# Reading a minibinder interface on bacterial cytidine deaminase

Target, a bacterial cytidine deaminase: MSLSQAEQQKLLDAARLAAKHAYAPYSKLPQGAALLTDSGEIFTGASAEFATYGGSISADIAALVNAMNAGKRKFKALCVQPFSYPSGVARQFFAEFGIALTVVAPLDATSENSQDDASKYRTIALKSLLPEHFGPANLEAADK

Starting 64-residue minibinder: SIKERIREYRPDSEEAFEQFLLLYRNVKRADPGISTLEAIRNAAWAFRNQYGFGDPEEVLRFFS

A model of the two together, with the target as the first chain:
Amino acid sequence: MSLSQAEQQKLLDAARLAAKHAYAPYSKLPQGAALLTDSGEIFTGASAEFATYGGSISADIAALVNAMNAGKRKFKALCVQPFSYPSGVARQFFAEFGIALTVVAPLDATSENSQDDASKYRTIALKSLLPEHFGPANLEAADK
Amino acid sequence: SIKERIREYRPDSEEAFEQFLLLYRNVKRADPGISTLEAIRNAAWAFRNQYGFGDPEEVLRFFS
Repeated sequence: MSLSQAEQQKLLDAARLAAKHAYAPYSKLPQGAALLTDSGEIFTGASAEFATYGGSISADIAALVNAMNAGKRKFKALCVQPFSYPSGVARQFFAEFGIALTVVAPLDATSENSQDDASKYRTIALKSLLPEHFGPANLEAADK
Repeated sequence: SIKERIREYRPDSEEAFEQFLLLYRNVKRADPGISTLEAIRNAAWAFRNQYGFGDPEEVLRFFS
């Protein structure tokens, strides 16, 4: 399932617009997400941060729930802006709906200018971010 | 450098290092005048909000 350049740009724009509605008083980093269904609809979400432990909702999960509440169960692509990888929990949530999901990511996520140029985005498959234990605790240096 | 200090904080996981560095840089982009320590604090909050663990004040003490 390749993502066209036009679809990629629509997702980038939608995620950036959604970020304007984020509630991010603690990180001061509002994030938005856009989720494209197989039928071509885009659903958005924005991060909602709360001080209560375990109470925050990431933008990607918010977009997923919005799409599910509209009855959608088949997804093509996910875009989060500004870019960050989905958390291990988010990866598991999206994996329920298929591991072929495309994630829009910068070419070099750690570059100081990685998110300043839209031509420097590419796609990665959710499958490549699994197994289901992909979280900070599961990314230990034991990968050597 | 701040990249090296972030690696020292998360030496046991390349993805955690990469994610924290990415969040730090996102904070700096959103507020270019922010101090380094405040940017670290905000990135620690974003990390905690995404992963459900990590104490932003403990992270800040490491970088102080």

The site is mostly loops. Binder helix 2 lies along the target's Leu29, Pro82 to Tyr85 and Ala109 to Gln115, and reaches Arg91 on a target helix. Binder helix 3 faces the target's Tyr26 to Lys28, Gln31, Glu49 to Ser56 and Ser84 to Ser87. Every structure and binding effect here is computed, and nothing has been measured.

## 1. R29N and N42T

Predicted affinity falls sharply with R29N and N42T. Originally, binder Arg29 hydrogen-bonds to the backbone of target Glu112 and rests on Gln115, while binder Asn42 bonds to the backbone of target Ser27 and touches Lys28. The mutant cannot be placed reliably on the target, so neither replacement can be blamed alone.

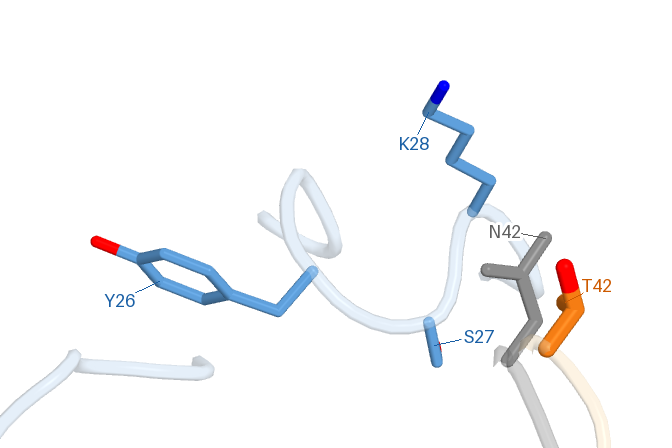
N42T near target Tyr26, Ser27 and Lys28, with the old side chain gray, the new one orange and target residues blue. The close-ups each come from a single predicted structure, whose polar contacts are dashed; the text goes by what most predictions agree on, which may be fewer bonds.

## 2. N42R

N42R leaves the modelled interaction about as strong. The arginine still lies against target Ser27 and Lys28 but lacks asparagine's backbone hydrogen bond, which suggests that bond is dispensable. The starting design remains the running best.

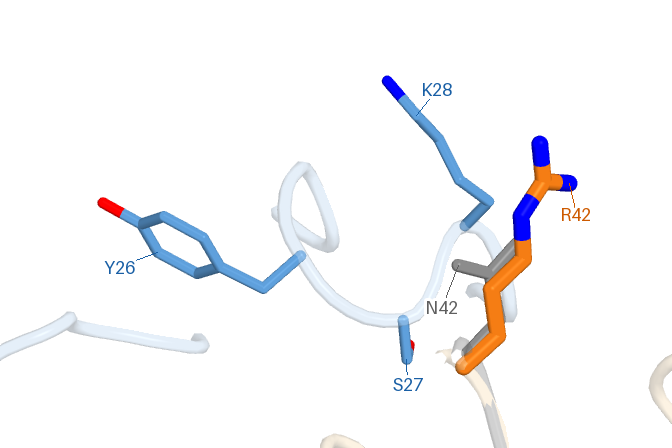
N42R beside target Tyr26, Ser27 and Lys28.

## 3. Q19D and W45Y

With Q19D and W45Y, predicted affinity holds level. Binder Tyr45 covers target Tyr26 and Ser27 as tryptophan did, so a smaller ring seems adequate. The shorter binder Asp19 loses glutamine's bond to the target Tyr85 backbone and only grazes that residue. Neither replacement is kept.

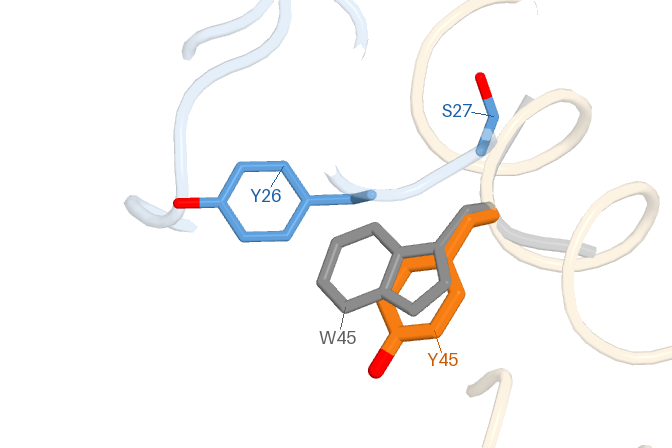
W45Y with target Tyr26 and Ser27.

## 4. L22I

The modelled interaction gets stronger with L22I, which becomes the running best. Leucine at this helix 2 position touches target Phe83, Ser84 and Ala109; isoleucine adds Tyr85 and Thr110. Branching nearer the backbone probably fits this partly hydrophobic patch better. Binder Arg25 also gains a salt bridge to target Glu112, and binder Arg29 moves its backbone bond to target Ser111.

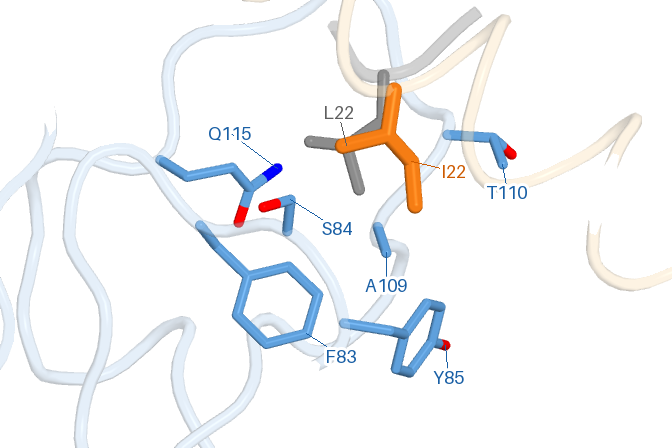
L22I among target Phe83, Ser84, Tyr85, Ala109 and Thr110.

## 5. I22Y and Y51S

The I22Y, Y51S mutant is inferior by the score. Binder Tyr22 reaches target Pro82 and Pro106 but leaves Ser84, Tyr85 and Thr110, while binder Ser51 keeps little of tyrosine's contact with target Ser87. The binder shifts, and its Asn26 loses a bond to the target Phe83 backbone. The ring at 22 may be too bulky, though both replacements could contribute.

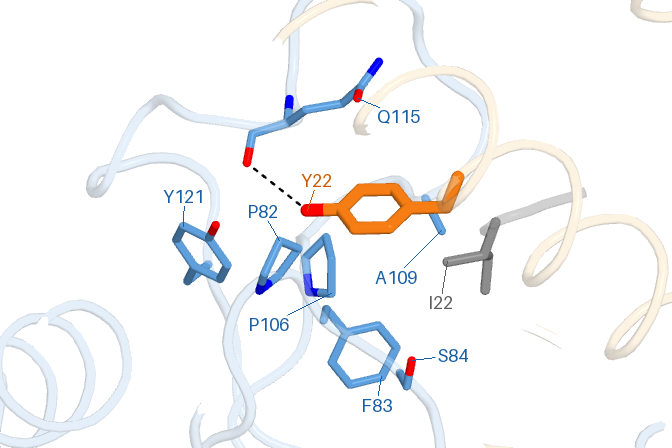
I22Y near target Pro82, Phe83, Pro106 and Ala109.

## 6. A30Y

A30Y makes little difference to predicted affinity and is not kept. The helix 2 alanine has no lasting target contact, whereas tyrosine reaches target Leu29 and Pro30. Binder Asn42 meanwhile loses touch with target Lys28. Extra contact at the rim does not necessarily pay.

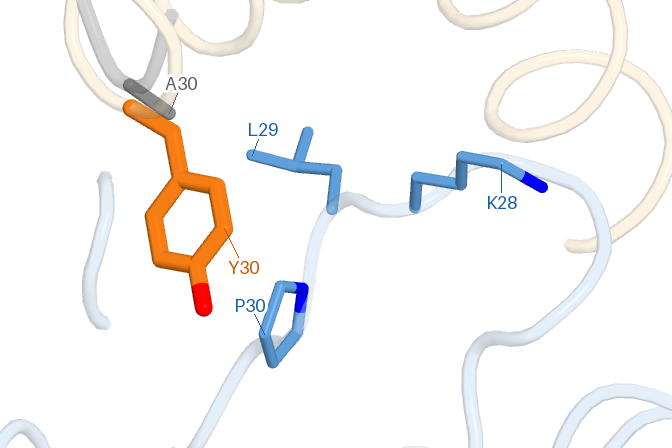
A30Y beside target Lys28, Leu29 and Pro30.

## 7. S13F and N49W

Together, S13F and N49W weaken the modelled interaction. Binder Asn49 hydrogen-bonds to target Glu49 and Ser56. Tryptophan spreads onto target Tyr26, Phe50 and Ala51 but gives up the Ser56 bond, so a compact polar group may suit this spot better. Binder loop residue 13 makes no stable target contact either way, yet could share the blame.

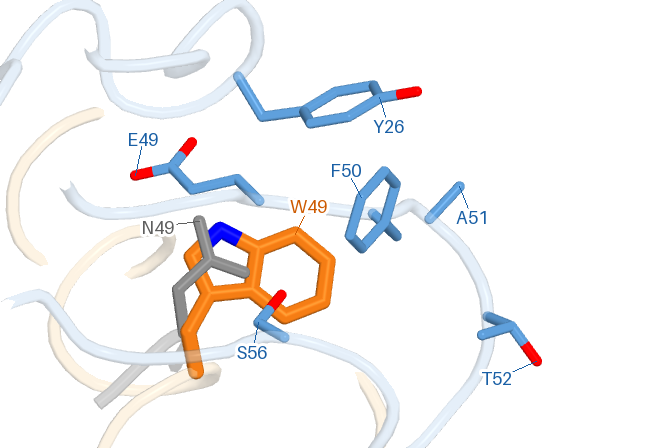
N49W among target Tyr26, Glu49, Phe50, Ala51 and Ser56.

## 8. R29K and Y51R

R29K with Y51R is roughly even by the score and is not adopted. Binder Lys29 drops arginine's bond to the target Ser111 backbone, and binder Arg51 drops tyrosine's contact with target Ser87. Neither finds a lasting partner, so the original contacts appear expendable in this design.

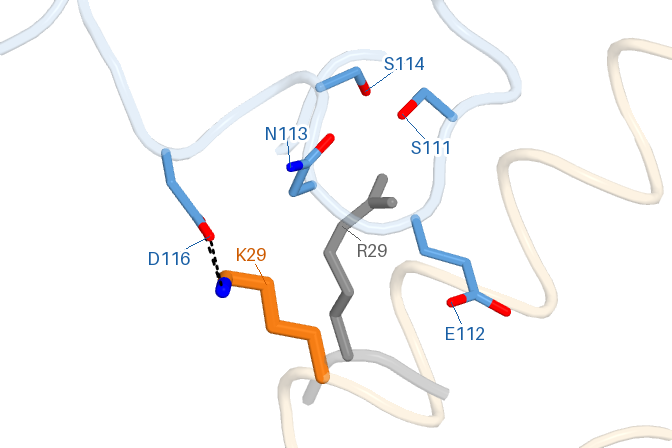
R29K near the target loop from Ser111 to Asp116.

## 9. S13L

Predicted affinity falls steeply with S13L alone. Neither serine nor leucine holds a target contact, so contacts do not explain the loss. Possibly a hydrophobic side chain unsettles the binder loop leading into helix 2, which would also fit the Phe13 mutant.

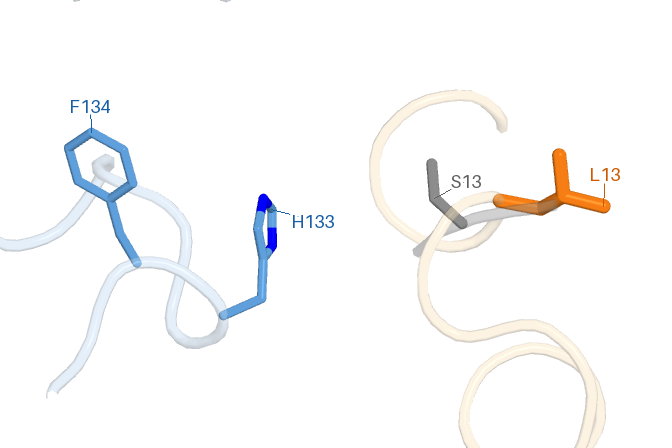
S13L with target His133 and Phe134.

## 10. E14A

After E14A, the modelled interaction is essentially unchanged. This helix 2 position has no persistent target contact before or after. Binder Glu18 picks up a hydrogen bond to target Tyr85 without evident benefit, and L22I remains the running best.

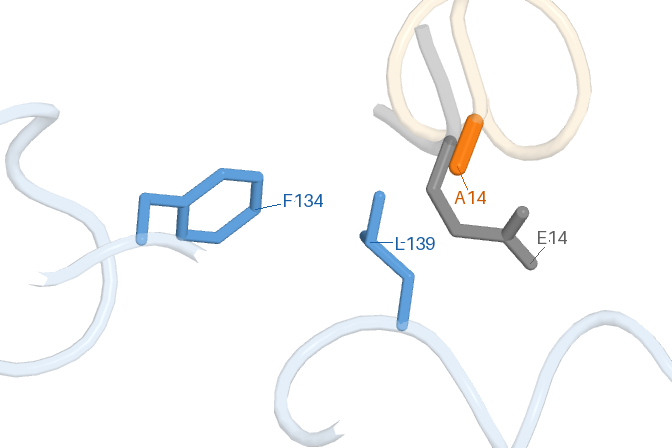
E14A with target Phe134 and Leu139.

## 11. E18I and N26H

Predicted affinity rises with E18I and N26H, and both join the running best. Binder His26 keeps asparagine's role, lying against target Leu29 and Pro82 and bonding to the Phe83 backbone. Binder Ile18 only brushes target Tyr85 and Thr110, where glutamate rested on Thr110.

The target Tyr85 backbone now bonds to binder Gln50 and Tyr51 instead of Gln19. That rearrangement may explain the gain, but the credit cannot be divided between the replacements.

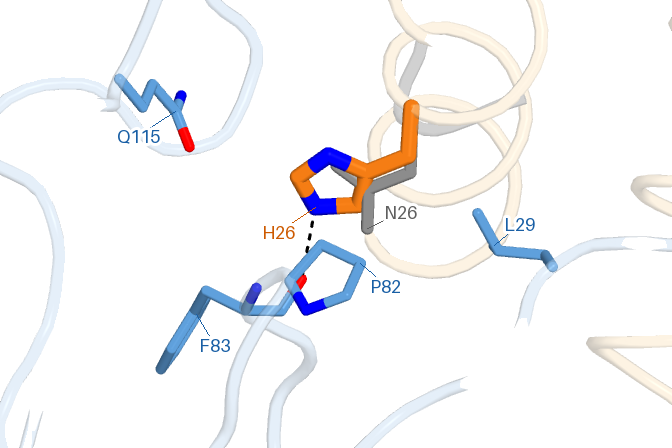
N26H beside target Leu29, Pro82, Phe83 and Gln115.

## 12. A46G and Y51R

The modelled interaction gets much weaker with A46G and Y51R. Binder Arg51 loses tyrosine's bond to the target Tyr85 backbone and its contact with Ser87. Binder Gly46 loses alanine's light touch on target Leu29 and may loosen helix 3. Since Y51R was tolerated in mutant 8, either glycine is costly or Tyr51 matters more now that it bonds to the target.

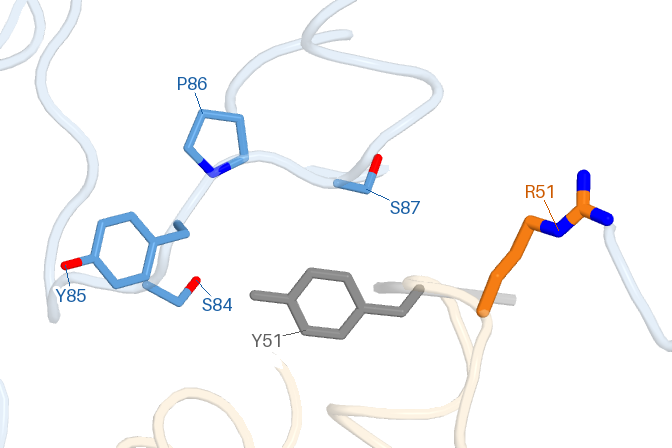
Y51R by the target loop from Ser84 to Ser87.

## 13. S13D and R48Y

The S13D, R48Y mutant is superior by the score and becomes the running best. Binder Tyr48 gives up arginine's bond to the target Ala51 backbone and only skims Tyr53. Binder Asp13, like serine, stays clear of the target, while binder Ile22 regains a contact with target Phe83 lost in mutant 11.

These contacts hardly explain the gain. Aspartate often stabilizes the start of a helix and might do so here, but neither replacement is tested alone.

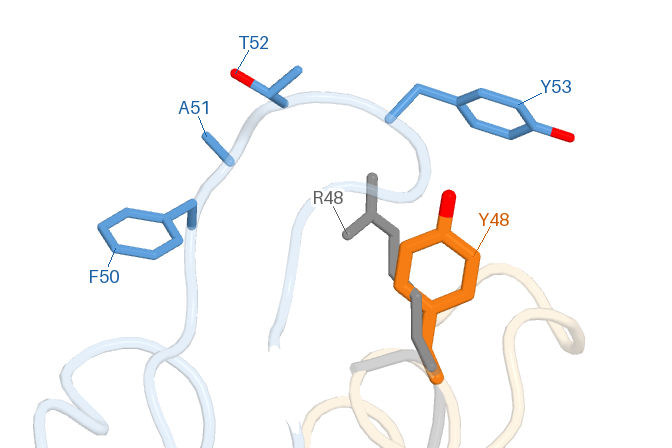
R48Y near target Phe50, Ala51, Thr52 and Tyr53.

## 14. A46L and Y51F

A46L with Y51F brings a large fall in predicted affinity. Binder Leu46 presses on target Ser27 and Leu29, which alanine only grazed. Binder Phe51 keeps the contact with target Ser87 but has no hydroxyl, and both it and binder Gln50 end up without bonds to the target Tyr85 backbone. Crowding at 46, the lost bonds or both could be responsible.

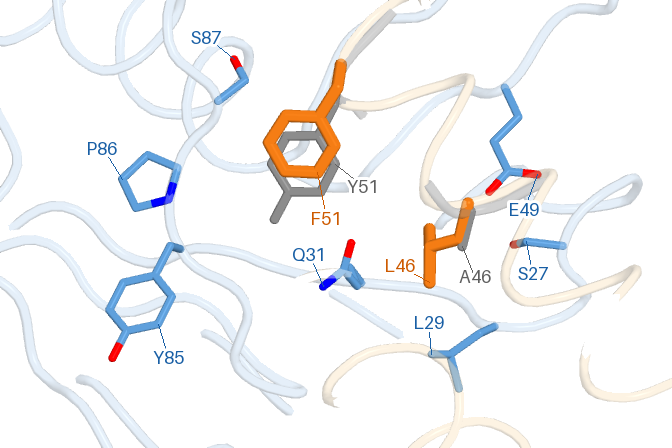
Y51F and A46L with target Ser27, Leu29, Tyr85 and Ser87.

## 15. Q50R

Q50R leaves predicted affinity about where it was and is not kept. Binder Gln50 bonds to target Ser84 and the Tyr85 backbone. Arginine bonds to the backbone of both and adds a salt bridge to target Asp60. The cost of stripping water from those charges may cancel the benefit.

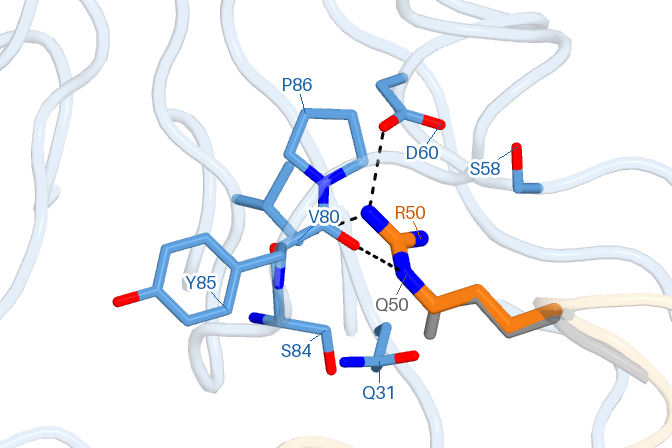
Q50R among target Asp60, Ser84 and Tyr85.

## 16. E15A and N42G

The modelled interaction weakens with E15A and N42G. Binder Ala15 cannot keep glutamate's salt bridge to target Arg91, although binder Gln19 now bonds to that arginine. Binder Gly42 retains little of asparagine's contact with target Ser27. The lost charge pair and a more flexible helix 3 are both plausible causes.

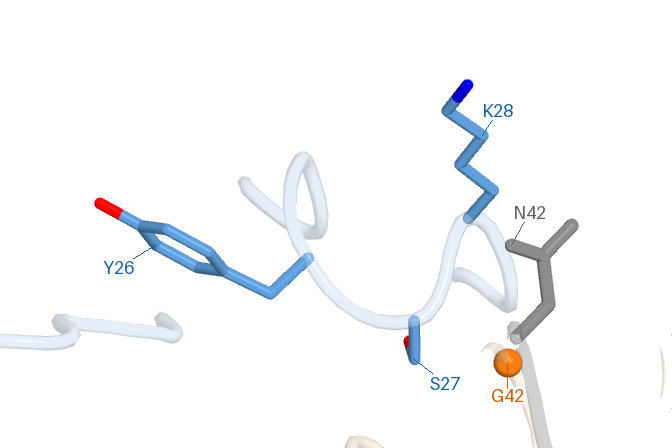
N42G beside target Tyr26, Ser27 and Lys28.

## 17. Q50W

Q50W is far inferior by the score. Binder Trp50 bonds to target Gln31 and rests on Ser58, abandoning glutamine's bonds to Ser84 and Tyr85. Binder Arg41 also loses its bond to the target Tyr26 backbone. As arginine is tolerated here, the trouble is probably a rigid ring that cannot serve this polar loop.

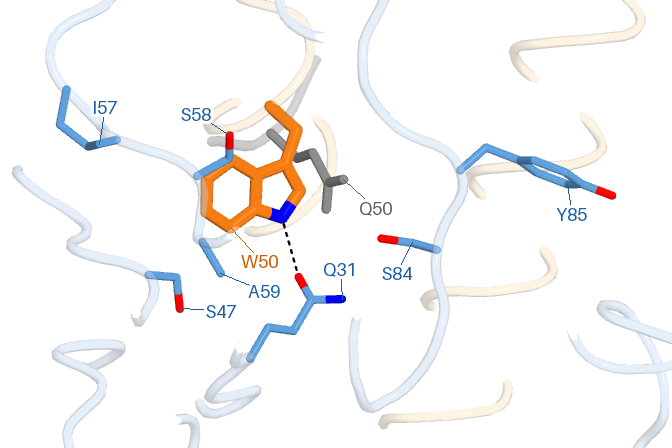
Q50W among target Gln31, Ser58, Ser84 and Tyr85.

## What the predictions favor

The overall best is mutant 13, carrying S13D, E18I, L22I, N26H and R48Y. Its interface is modelled with confidence, and its predicted affinity is far above the start's.

Final sequence: SIKERIREYRPDDEEAFIQFLILYRHVKRADPGISTLEAIRNAAWAFYNQYGFGDPEEVLRFFS

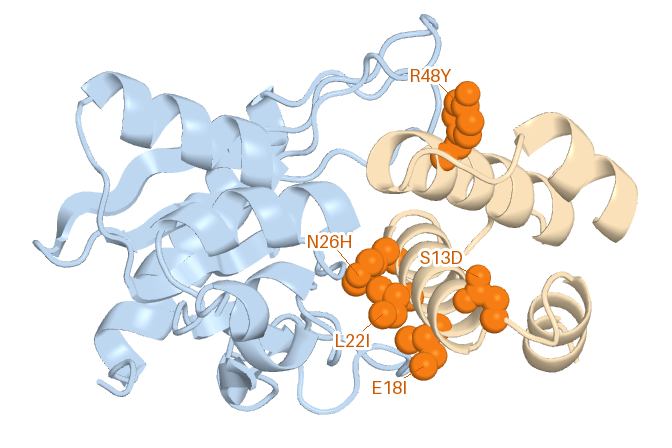
The final complex, with the target pale blue, the binder pale orange and side chains that differ from the start as orange spheres.

On helix 2, the predictions favor isoleucine at binder position 22, against target Phe83, Tyr85, Ala109 and Thr110; this is the only gain traced to a single replacement. Around it, the best design uses binder His26 to bond to the target Phe83 backbone, and pairs binder Glu15 and Arg25 with target Arg91 and Glu112.

On helix 3, they favor flexible hydrogen-bond donors, glutamine or arginine, at binder position 50, facing target Ser84 and Tyr85. Combined mutants also suggest keeping the binder's Tyr51, compact polar Asn49 and small Ala46. Either tryptophan or tyrosine at binder 45 covers target Tyr26 and Ser27.

The clearest things to avoid are tryptophan at binder 50 and leucine at binder 13, where serine or aspartate is preferred despite not touching the target. Large rings at binder 22 or 49 and glycine in helix 3 are also suspect, though each appears only alongside another replacement.